Interviewer: The target is a STAS domain-containing protein from an unclassified Neptuniibacter.

Target sequence: MIQTHLNQDNQELTISIGERFDYSIHKAFRDAYRDIKTPRTNIAINLSSTKFIDSSALGMLLIAKEHVENINGKVTLVRPSETALRILKLANFDQLFKVV

Starting nanobody, numbered sequentially: EVQLVESGGGLVQPGGSLRLSCAASGFTFSNYYTAWFRQAPGKEREGVSGIFSRNGKTYYADSVKGRFTISSDNAKNTVYLQMNSLRPEDTAVYYCARFNLDGDDDDPDFGRIYWGKGTLVTVSS

Folding the sequences together gives this model.
């Protein structure tokens, strides 16, 4: 399950990921941001409920980063669990993304 | 399928330079992210730099910014890492990796990561 919230006051789209971040949500994840074209829109990906993340999710994050940076925004990964953070660090994504 | 072959590693003095190459073959993807990783003895593997195929945008780890430059030659299907001002702490096996970013709904290989075998860089007097 994916939930989205666009805050127009600060131009931030929050995408909240459920328990599993894998290819099963690929289409829903892409659809959450693909129509965002407003310059300097930031995306916050909330991983606070995520228990599982795999290499397909890493690919999905990279595509989102490419999209957002083409419109001069930033992607932030929010509250990854200890397990999710370990997987992100294997690909050194803590250097590619701001992690809070 | 996809094969990545790194080359250009070797022994170099502190302050010296090396240029690593990552030659790719056998791939059919048009959208991908190619990155250099390194692993020093007794340490976890870490990302060094990466480049997106579609827009050419580059990224660098803080520890290498200003010293390392990633680039691509699409005609040769090769990604390069120019390493300048090398330090002993840059000593590591350097790996090239490619992330498949072709996001068609039916692509079973989306998100797959292909790894090279690595090339050793030693920075020592």
């Amino acid at each position: 399950m994916i939930q989205t919230h666009l805050n127009q006051d600060n131009q931030e789209l929050t995408i909240s990921i459920g328990e599993r971040f894998d290819y099963s949500i690929h289409k829903a994840f892409r659809d959450a941001y693909r129509d965002i074209k407003t310059p300097r829109t930031n995306i916050a990906i909330n991983l606070s409920s995520t228990k599982f993340i795999d290499s397909s999710a890493l690919g999905m994050l990279l595509i989102a980063k490419e999209h957002v940076e083409n419109i001069n925004g930033k992607v932030t990964l929010v509250r990854p669990s200890e397990t999710a953070l370990r997987i992100l660090k294997l690909a050194n994504f803590d250097q590619l993304f701001k992690v809070v | 399928e996809v094969q990545l072959v790194e080359s250009g590693g070797g022994l170099v003095q502190p302050g010296g330079s090396l240029r690593l190459s990552c030659a790719a073959s056998g791939f059919t993807f048009s959208n991908y992210y190619t990155a250099w990783f390194r692993q020093a003895p007794g340490k976890e593997r870490e990302g060094v730099s990466g480049i997106f195929s579609r827009n050419g945008k580059t990224y660098y780890a803080d520890s290498v910014k200003g010293r390392f430059t990633i680039s691509s030659d699409n005609a040769k299907n090769t990604v390069y890492l120019q390493m300048n001002s090398l330090r002993p702490e840059d000593t590591a096996v350097y790996y090239c990796a490619r992330f498949n970013l072709d996001g068609d709904d039916d692509d079973p290989d989306f998100g797959r990561i292909y790894w090279g075998k690595g090339t050793l860089v030693t920075v020592s007097s």

Designer: All structures and effects of sequence changes here are computed predictions, not measurements.

Interviewer: What does F52I+L101Y do to the nanobody's binding?

Designer: Its F52, in CDR2, rests on target L62, and L101, in CDR3, on target G59, L62 and I63. Predicted binding is essentially unchanged, so the starting sequence remains the working design. Tyrosine covers the same patch, while isoleucine only grazes target L62 and L96. Gains and losses elsewhere may cancel.

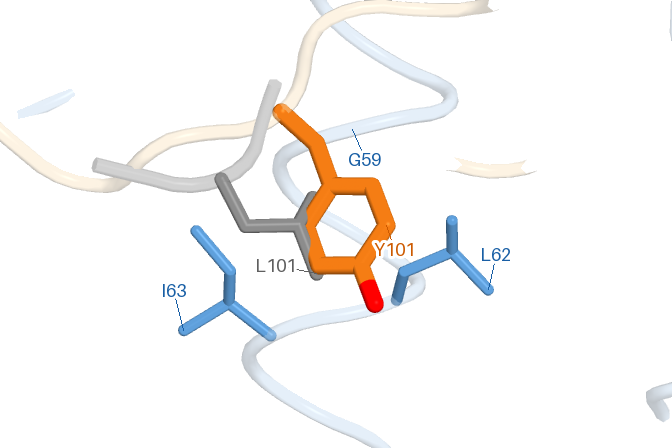
L101Y beside target G59, L62 and I63, with the old side chain gray, the new orange and target residues blue. In every panel, a dashed line is a polar contact in that particular model; a bond that most other predictions lack is treated as absent in the text.

Interviewer: Would D105N hold the target more firmly?

Designer: D105, in CDR3, makes a backbone hydrogen bond to target Y23. The predicted hold is about the same, so the change is left out. Asparagine keeps that bond, which probably needs no charge.

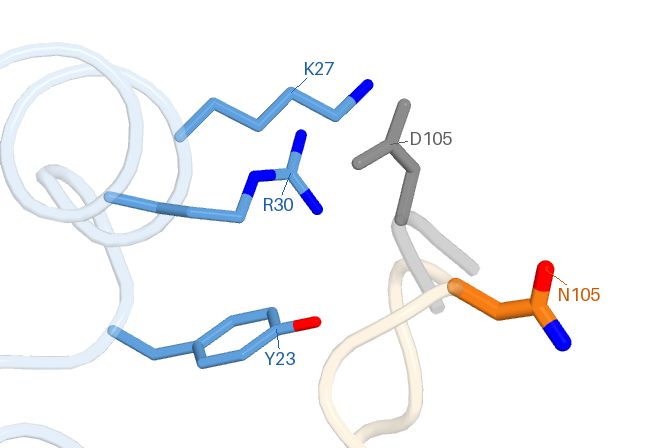
D105N with target Y23, K27 and R30.

Interviewer: Summarise the consequence of N55D+Y59D.

Designer: In CDR2, N55 skims target E66 and N70, while Y59 lies against target K65 and L96 and hydrogen-bonds to E69. Predicted binding is reduced, with no reliable placement. Adding negative charges near target glutamates could be responsible, as could losing the ring.

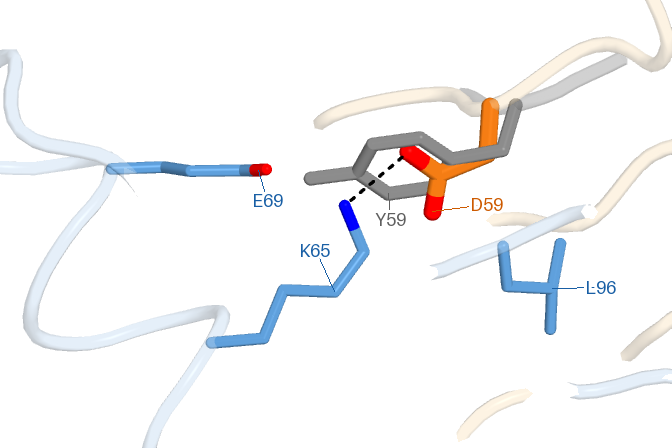
Y59D with target K65, E69 and L96.

Interviewer: What does F52Y+L101E do?

Designer: Both original residues touch target L62, with L101 also reaching G59 and I63. The pair greatly impairs predicted binding and leaves the complex uncertain. Burying glutamate against a nonpolar patch is plausibly costly, though the added hydroxyl may contribute.

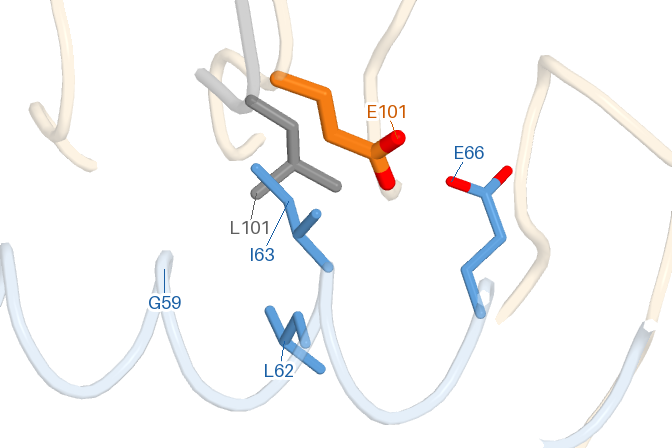
L101E laid onto the earlier pose, with target G59, L62, I63 and E66.

Interviewer: Would R54Q+L101V give a firmer grip?

Designer: R54, in CDR2, forms a salt bridge with target E66, and L101 covers that nonpolar patch. No, the predicted grip is weaker. Valine keeps leucine's partners, but glutamine hardly reaches E66. I suspect the lost charge pairing, although the changes aren't separated.

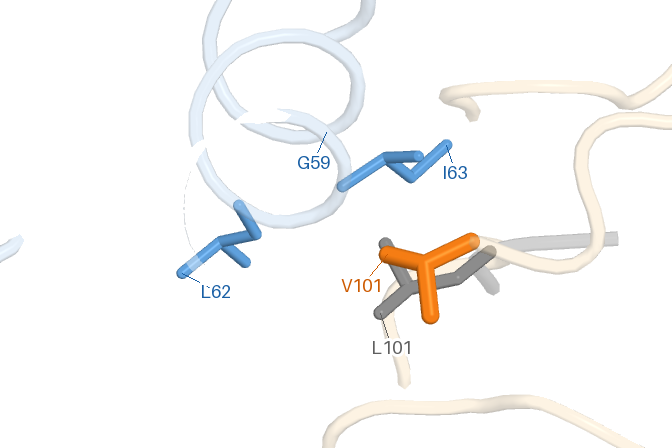
L101V with target G59, L62 and I63.

Interviewer: Sum up K57R.

Designer: K57, in CDR2, just brushes target E69. Predicted binding is enhanced, and this becomes the working design. Arginine lies against E69, forms a salt bridge and hydrogen-bonds to its backbone. Its broad charged tip apparently engages the glutamate better than lysine does. Binder D105 also picks up target K27.

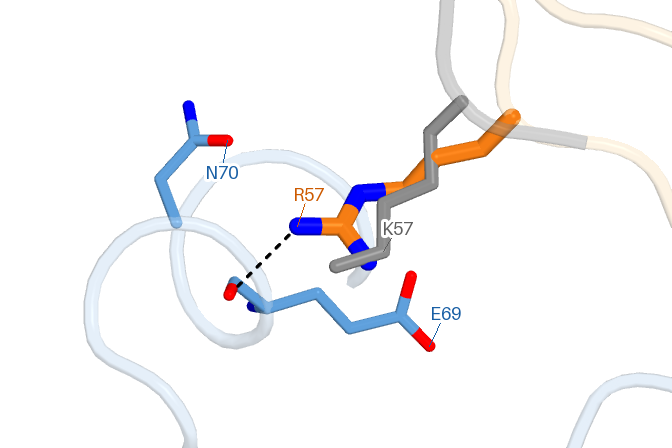
K57R with target E69 and N70.

Interviewer: Explain the effect of Y59R+F110Y.

Designer: Y59 contacts target K65, E69 and L96. F110, in CDR3, nestles among target Y23, H26, G59, M60 and I63. Predicted binding falls sharply, and no dependable arrangement emerges. Arginine might be repelled by target K65, but this pair alone can't assign blame.

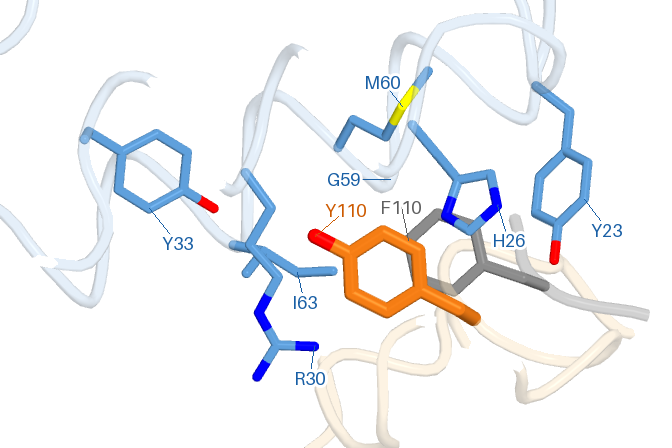
F110Y with target Y23, H26, R30, Y33, G59, M60 and I63.

Interviewer: With R57Y+I113E, would the nanobody hold on more tightly?

Designer: R57 pairs with target E69, and I113, in CDR3, leans on target S55. No, far less tightly in the prediction, which settles on no clear pose. Tyrosine cannot make the salt bridge, and glutamate may be awkward to bury beside S55.

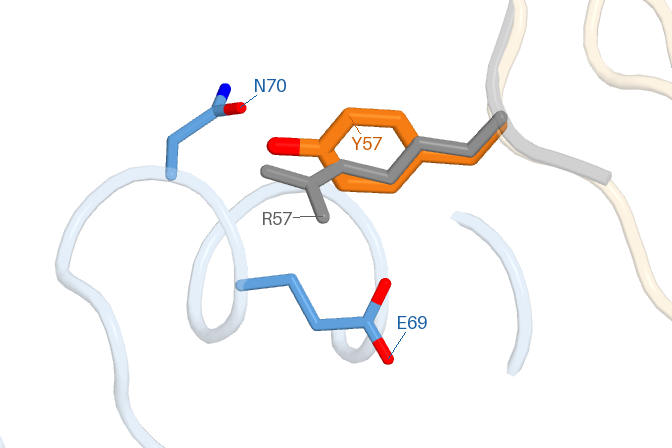
R57Y laid onto the earlier pose, with target E69 and N70.

Interviewer: What is the upshot of Y59F+D105W?

Designer: Y59's hydrogen bond goes to target E69. D105 touches target Y23 and K27 and now forms a salt bridge with R30. Predicted binding is much reduced, without a trustworthy pose. Since asparagine was tolerated at 105, tryptophan's bulk or the missing hydroxyl at 59 seems likelier than lost charge.

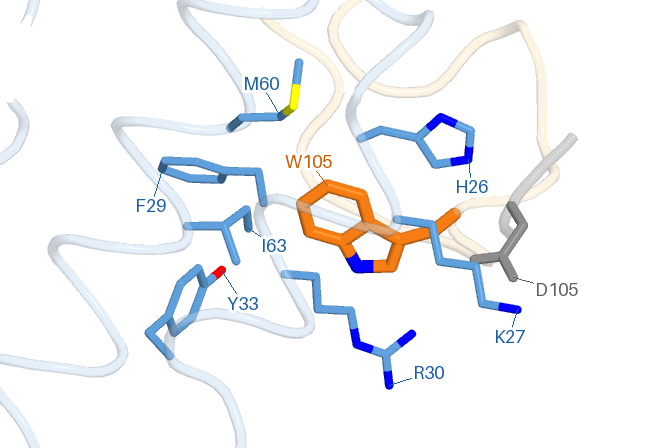
D105W with target H26, K27, F29, R30, Y33, M60 and I63.

Interviewer: How does F52I+G111H affect binding?

Designer: F52 sits on target L62, and the backbone of G111, in CDR3, hydrogen-bonds to target S55. Predicted binding is severely impaired, with the placement unresolved. F52I appeared earlier in a neutral pair, so suspicion falls on histidine, whose polar ring may fit poorly here.

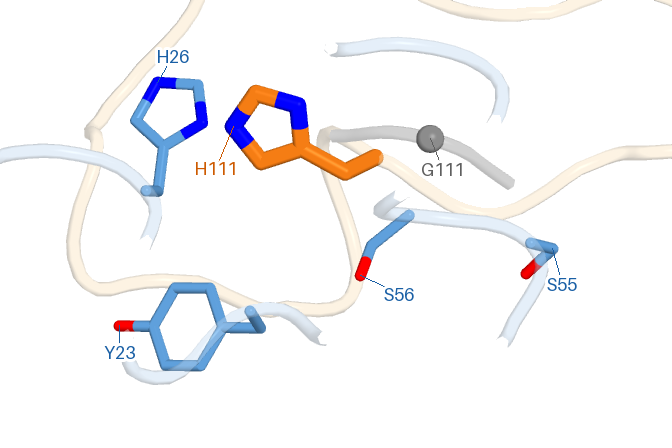
G111H with target Y23, H26, S55 and S56.

Interviewer: Would F110Y+I113M attach more firmly?

Designer: F110 occupies the site around target Y23, H26, G59, M60 and I63, and I113 touches target S55. Yes, the predicted attachment is much firmer, and both changes join the working design.

The nanobody shifts. Y110 keeps only target I63, and M113 scarcely meets S55. Binder N31 gains a hydrogen bond to target E66, and framework E44 meets target L90 and forms a salt bridge with R86, while R54, R57 and L101 lose some packing. The changed residues' own contacts don't explain the gain, so the new seating may. It also suggests that Y59R drove the earlier loss alongside F110Y.

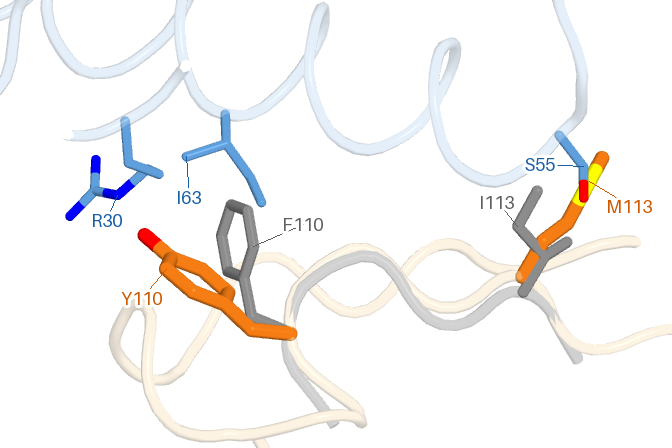
F110Y+I113M with target R30, S55 and I63, the old binder laid onto the new pose.

Interviewer: Summarise what N55S+G111L means for binding.

Designer: In this pose, N55 is only lightly touching target E69, and G111 grazes target G59 and I63. Predicted binding is enhanced, and the working design takes both. S55 of the binder has no consistent partner, but L111 fits against target Y23, H26, S56, G59 and M60, largely the site F110 vacated. Refilling it with a nonpolar side chain is the likely benefit, though neither change is seen alone.

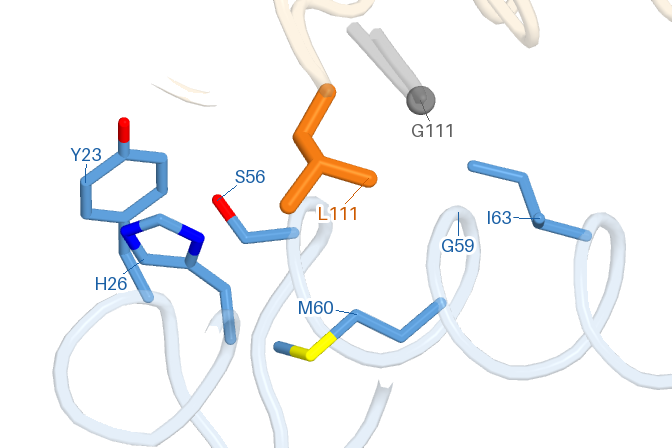
G111L with target Y23, H26, S56, G59, M60 and I63.

Interviewer: What does F52H+Y59N do?

Designer: F52 now spans target L62, K65, E66 and L96. Y59 rests on target K65, Q95 and L96, hydrogen-bonding to K65. Predicted binding suffers badly. Histidine retains only E66 and asparagine only L96, and binder D62 loses its bond to target Q95. Smaller, more polar groups probably cannot cover this surface as the two original rings do.

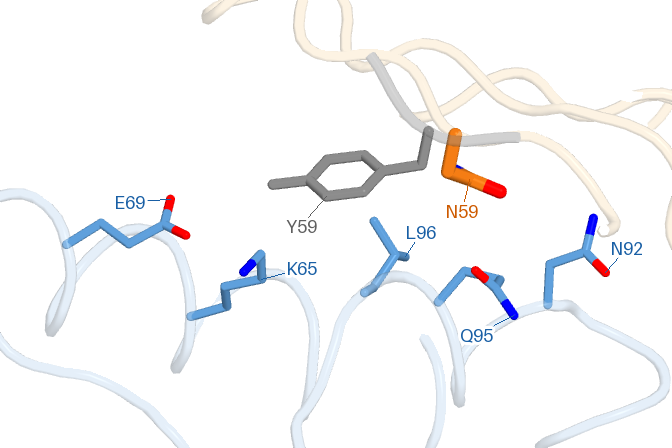
Y59N with target K65, E69, N92, Q95 and L96.

Interviewer: Would L101F strengthen the hold?

Designer: L101 lies on target L62 and I63. No, the predicted hold is far weaker. Phenylalanine adds target G59, but binder N31 loses its bond to target E66, and F52 comes off target K65 and L96. The ring may wedge its neighbours out of place. Tyrosine was tolerated here before the shift, so the limit on size seems to depend on context.

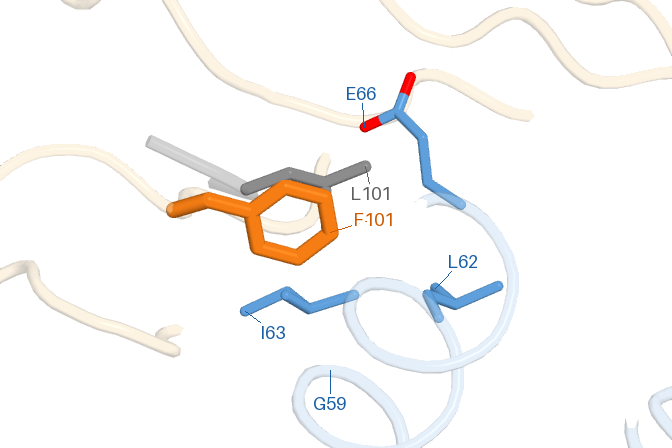
L101F with target G59, L62, I63 and E66.

Interviewer: What follows from Y59R+L101Q?

Designer: Y59 engages target K65, Q95 and L96, while L101 covers target L62 and I63. Predicted binding is greatly reduced, and no convincing complex forms. Either a positive charge beside target K65 or an amide on the nonpolar patch could explain it.

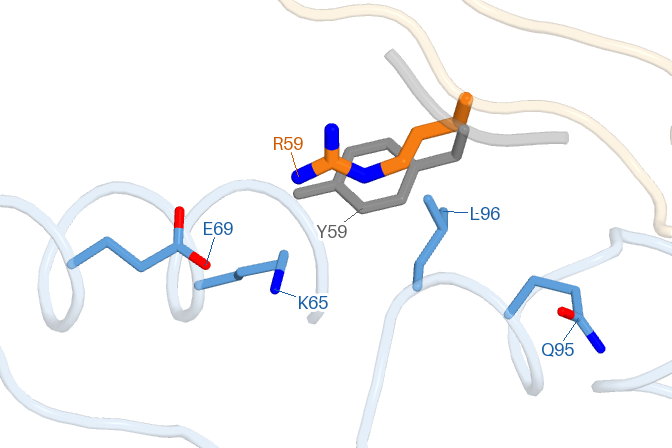
Y59R with target K65, E69, Q95 and L96.

Interviewer: Explain what F52L does.

Designer: F52 bridges target L62, K65, E66 and L96. The change strongly impairs predicted binding. Leucine finds no lasting contact, binder Y33 leaves target L96, and Y59 loses its bond to target K65. Being hydrophobic is apparently insufficient. Isoleucine was tolerated alongside L101Y when F52 touched only L62, but this pose seems to need the broad ring.

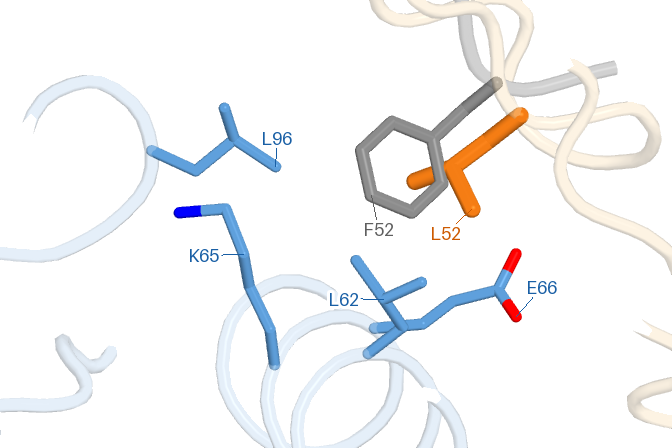
F52L with target L62, K65, E66 and L96.

Interviewer: Would Y33V+M113N bind more firmly?

Designer: Y33, in CDR1, presses on target L62 and L96, and M113 now rests on target S55. No, less firmly by prediction. Asparagine hydrogen-bonds to S55, but valine hardly reaches L62. Binder F37 and F52 also lose packing. New bonds, including backbone ones to target N92, seemingly cannot make up for the lost coverage.

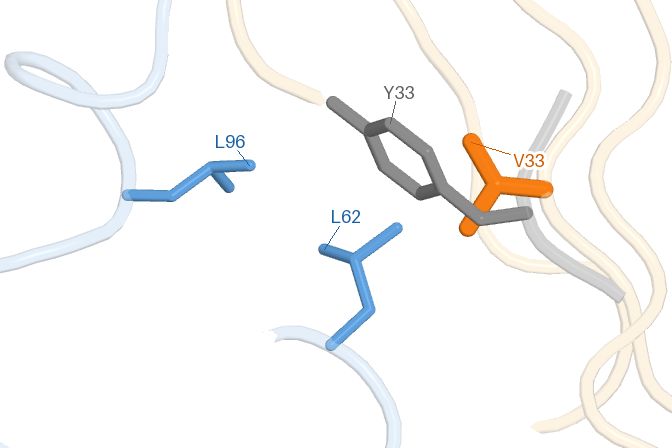
Y33V with target L62 and L96.

Interviewer: Sum up Y33A+F99S.

Designer: Y33 covers target L62 and L96, and F99, in CDR3, covers target L58 and L62. Predicted binding is greatly reduced. Alanine only brushes L62 and serine target G59, while binder F37 and F52 again lose contacts. Removing both rings probably hollows out the hydrophobic centre.

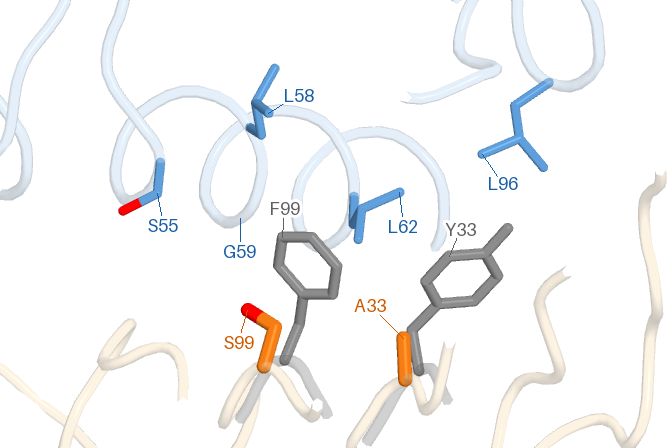
Y33A+F99S with target S55, L58, G59, L62 and L96.

Interviewer: Which candidate is best overall?

Designer: The working design with N55S+K57R+F110Y+G111L+I113M. It is predicted to bind far better than the start, with a confidently modelled interface.

Final sequence: EVQLVESGGGLVQPGGSLRLSCAASGFTFSNYYTAWFRQAPGKEREGVSGIFSRSGRTYYADSVKGRFTISSDNAKNTVYLQMNSLRPEDTAVYYCARFNLDGDDDDPDYLRMYWGKGTLVTVSS

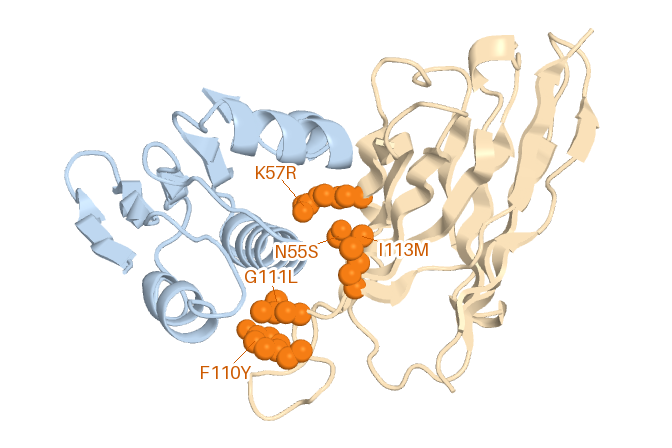
The final complex, target pale blue and binder pale orange, with side chains that differ from the start as orange spheres.

Interviewer: What does this target want from a binder?

Designer: The predictions favor close nonpolar coverage of its helical face around L58, L62, I63 and L96. The binder supplies that with aromatic rings at 33, 52 and 99 and leucine at 101, while tyrosine at 59 adds packing and a hydrogen bond to target K65. They also favor filling the site by target Y23, H26 and M60, here with leucine at 111, accompanied by tyrosine at 110 and methionine at 113.

Around that centre, they favor complementary polar partners: binder R57 with target E69, E44 with target R86, D105 with target K27, N31 with target E66, and framework D62 and K65 with target Q95.

They disfavor shrinking the central rings, putting polar or charged groups at 101, or enlarging it in the final pose. Every candidate replacing Y59 also fares worse, though always with a second change. An added contact seems to help only when the neighbouring ones can stay in place.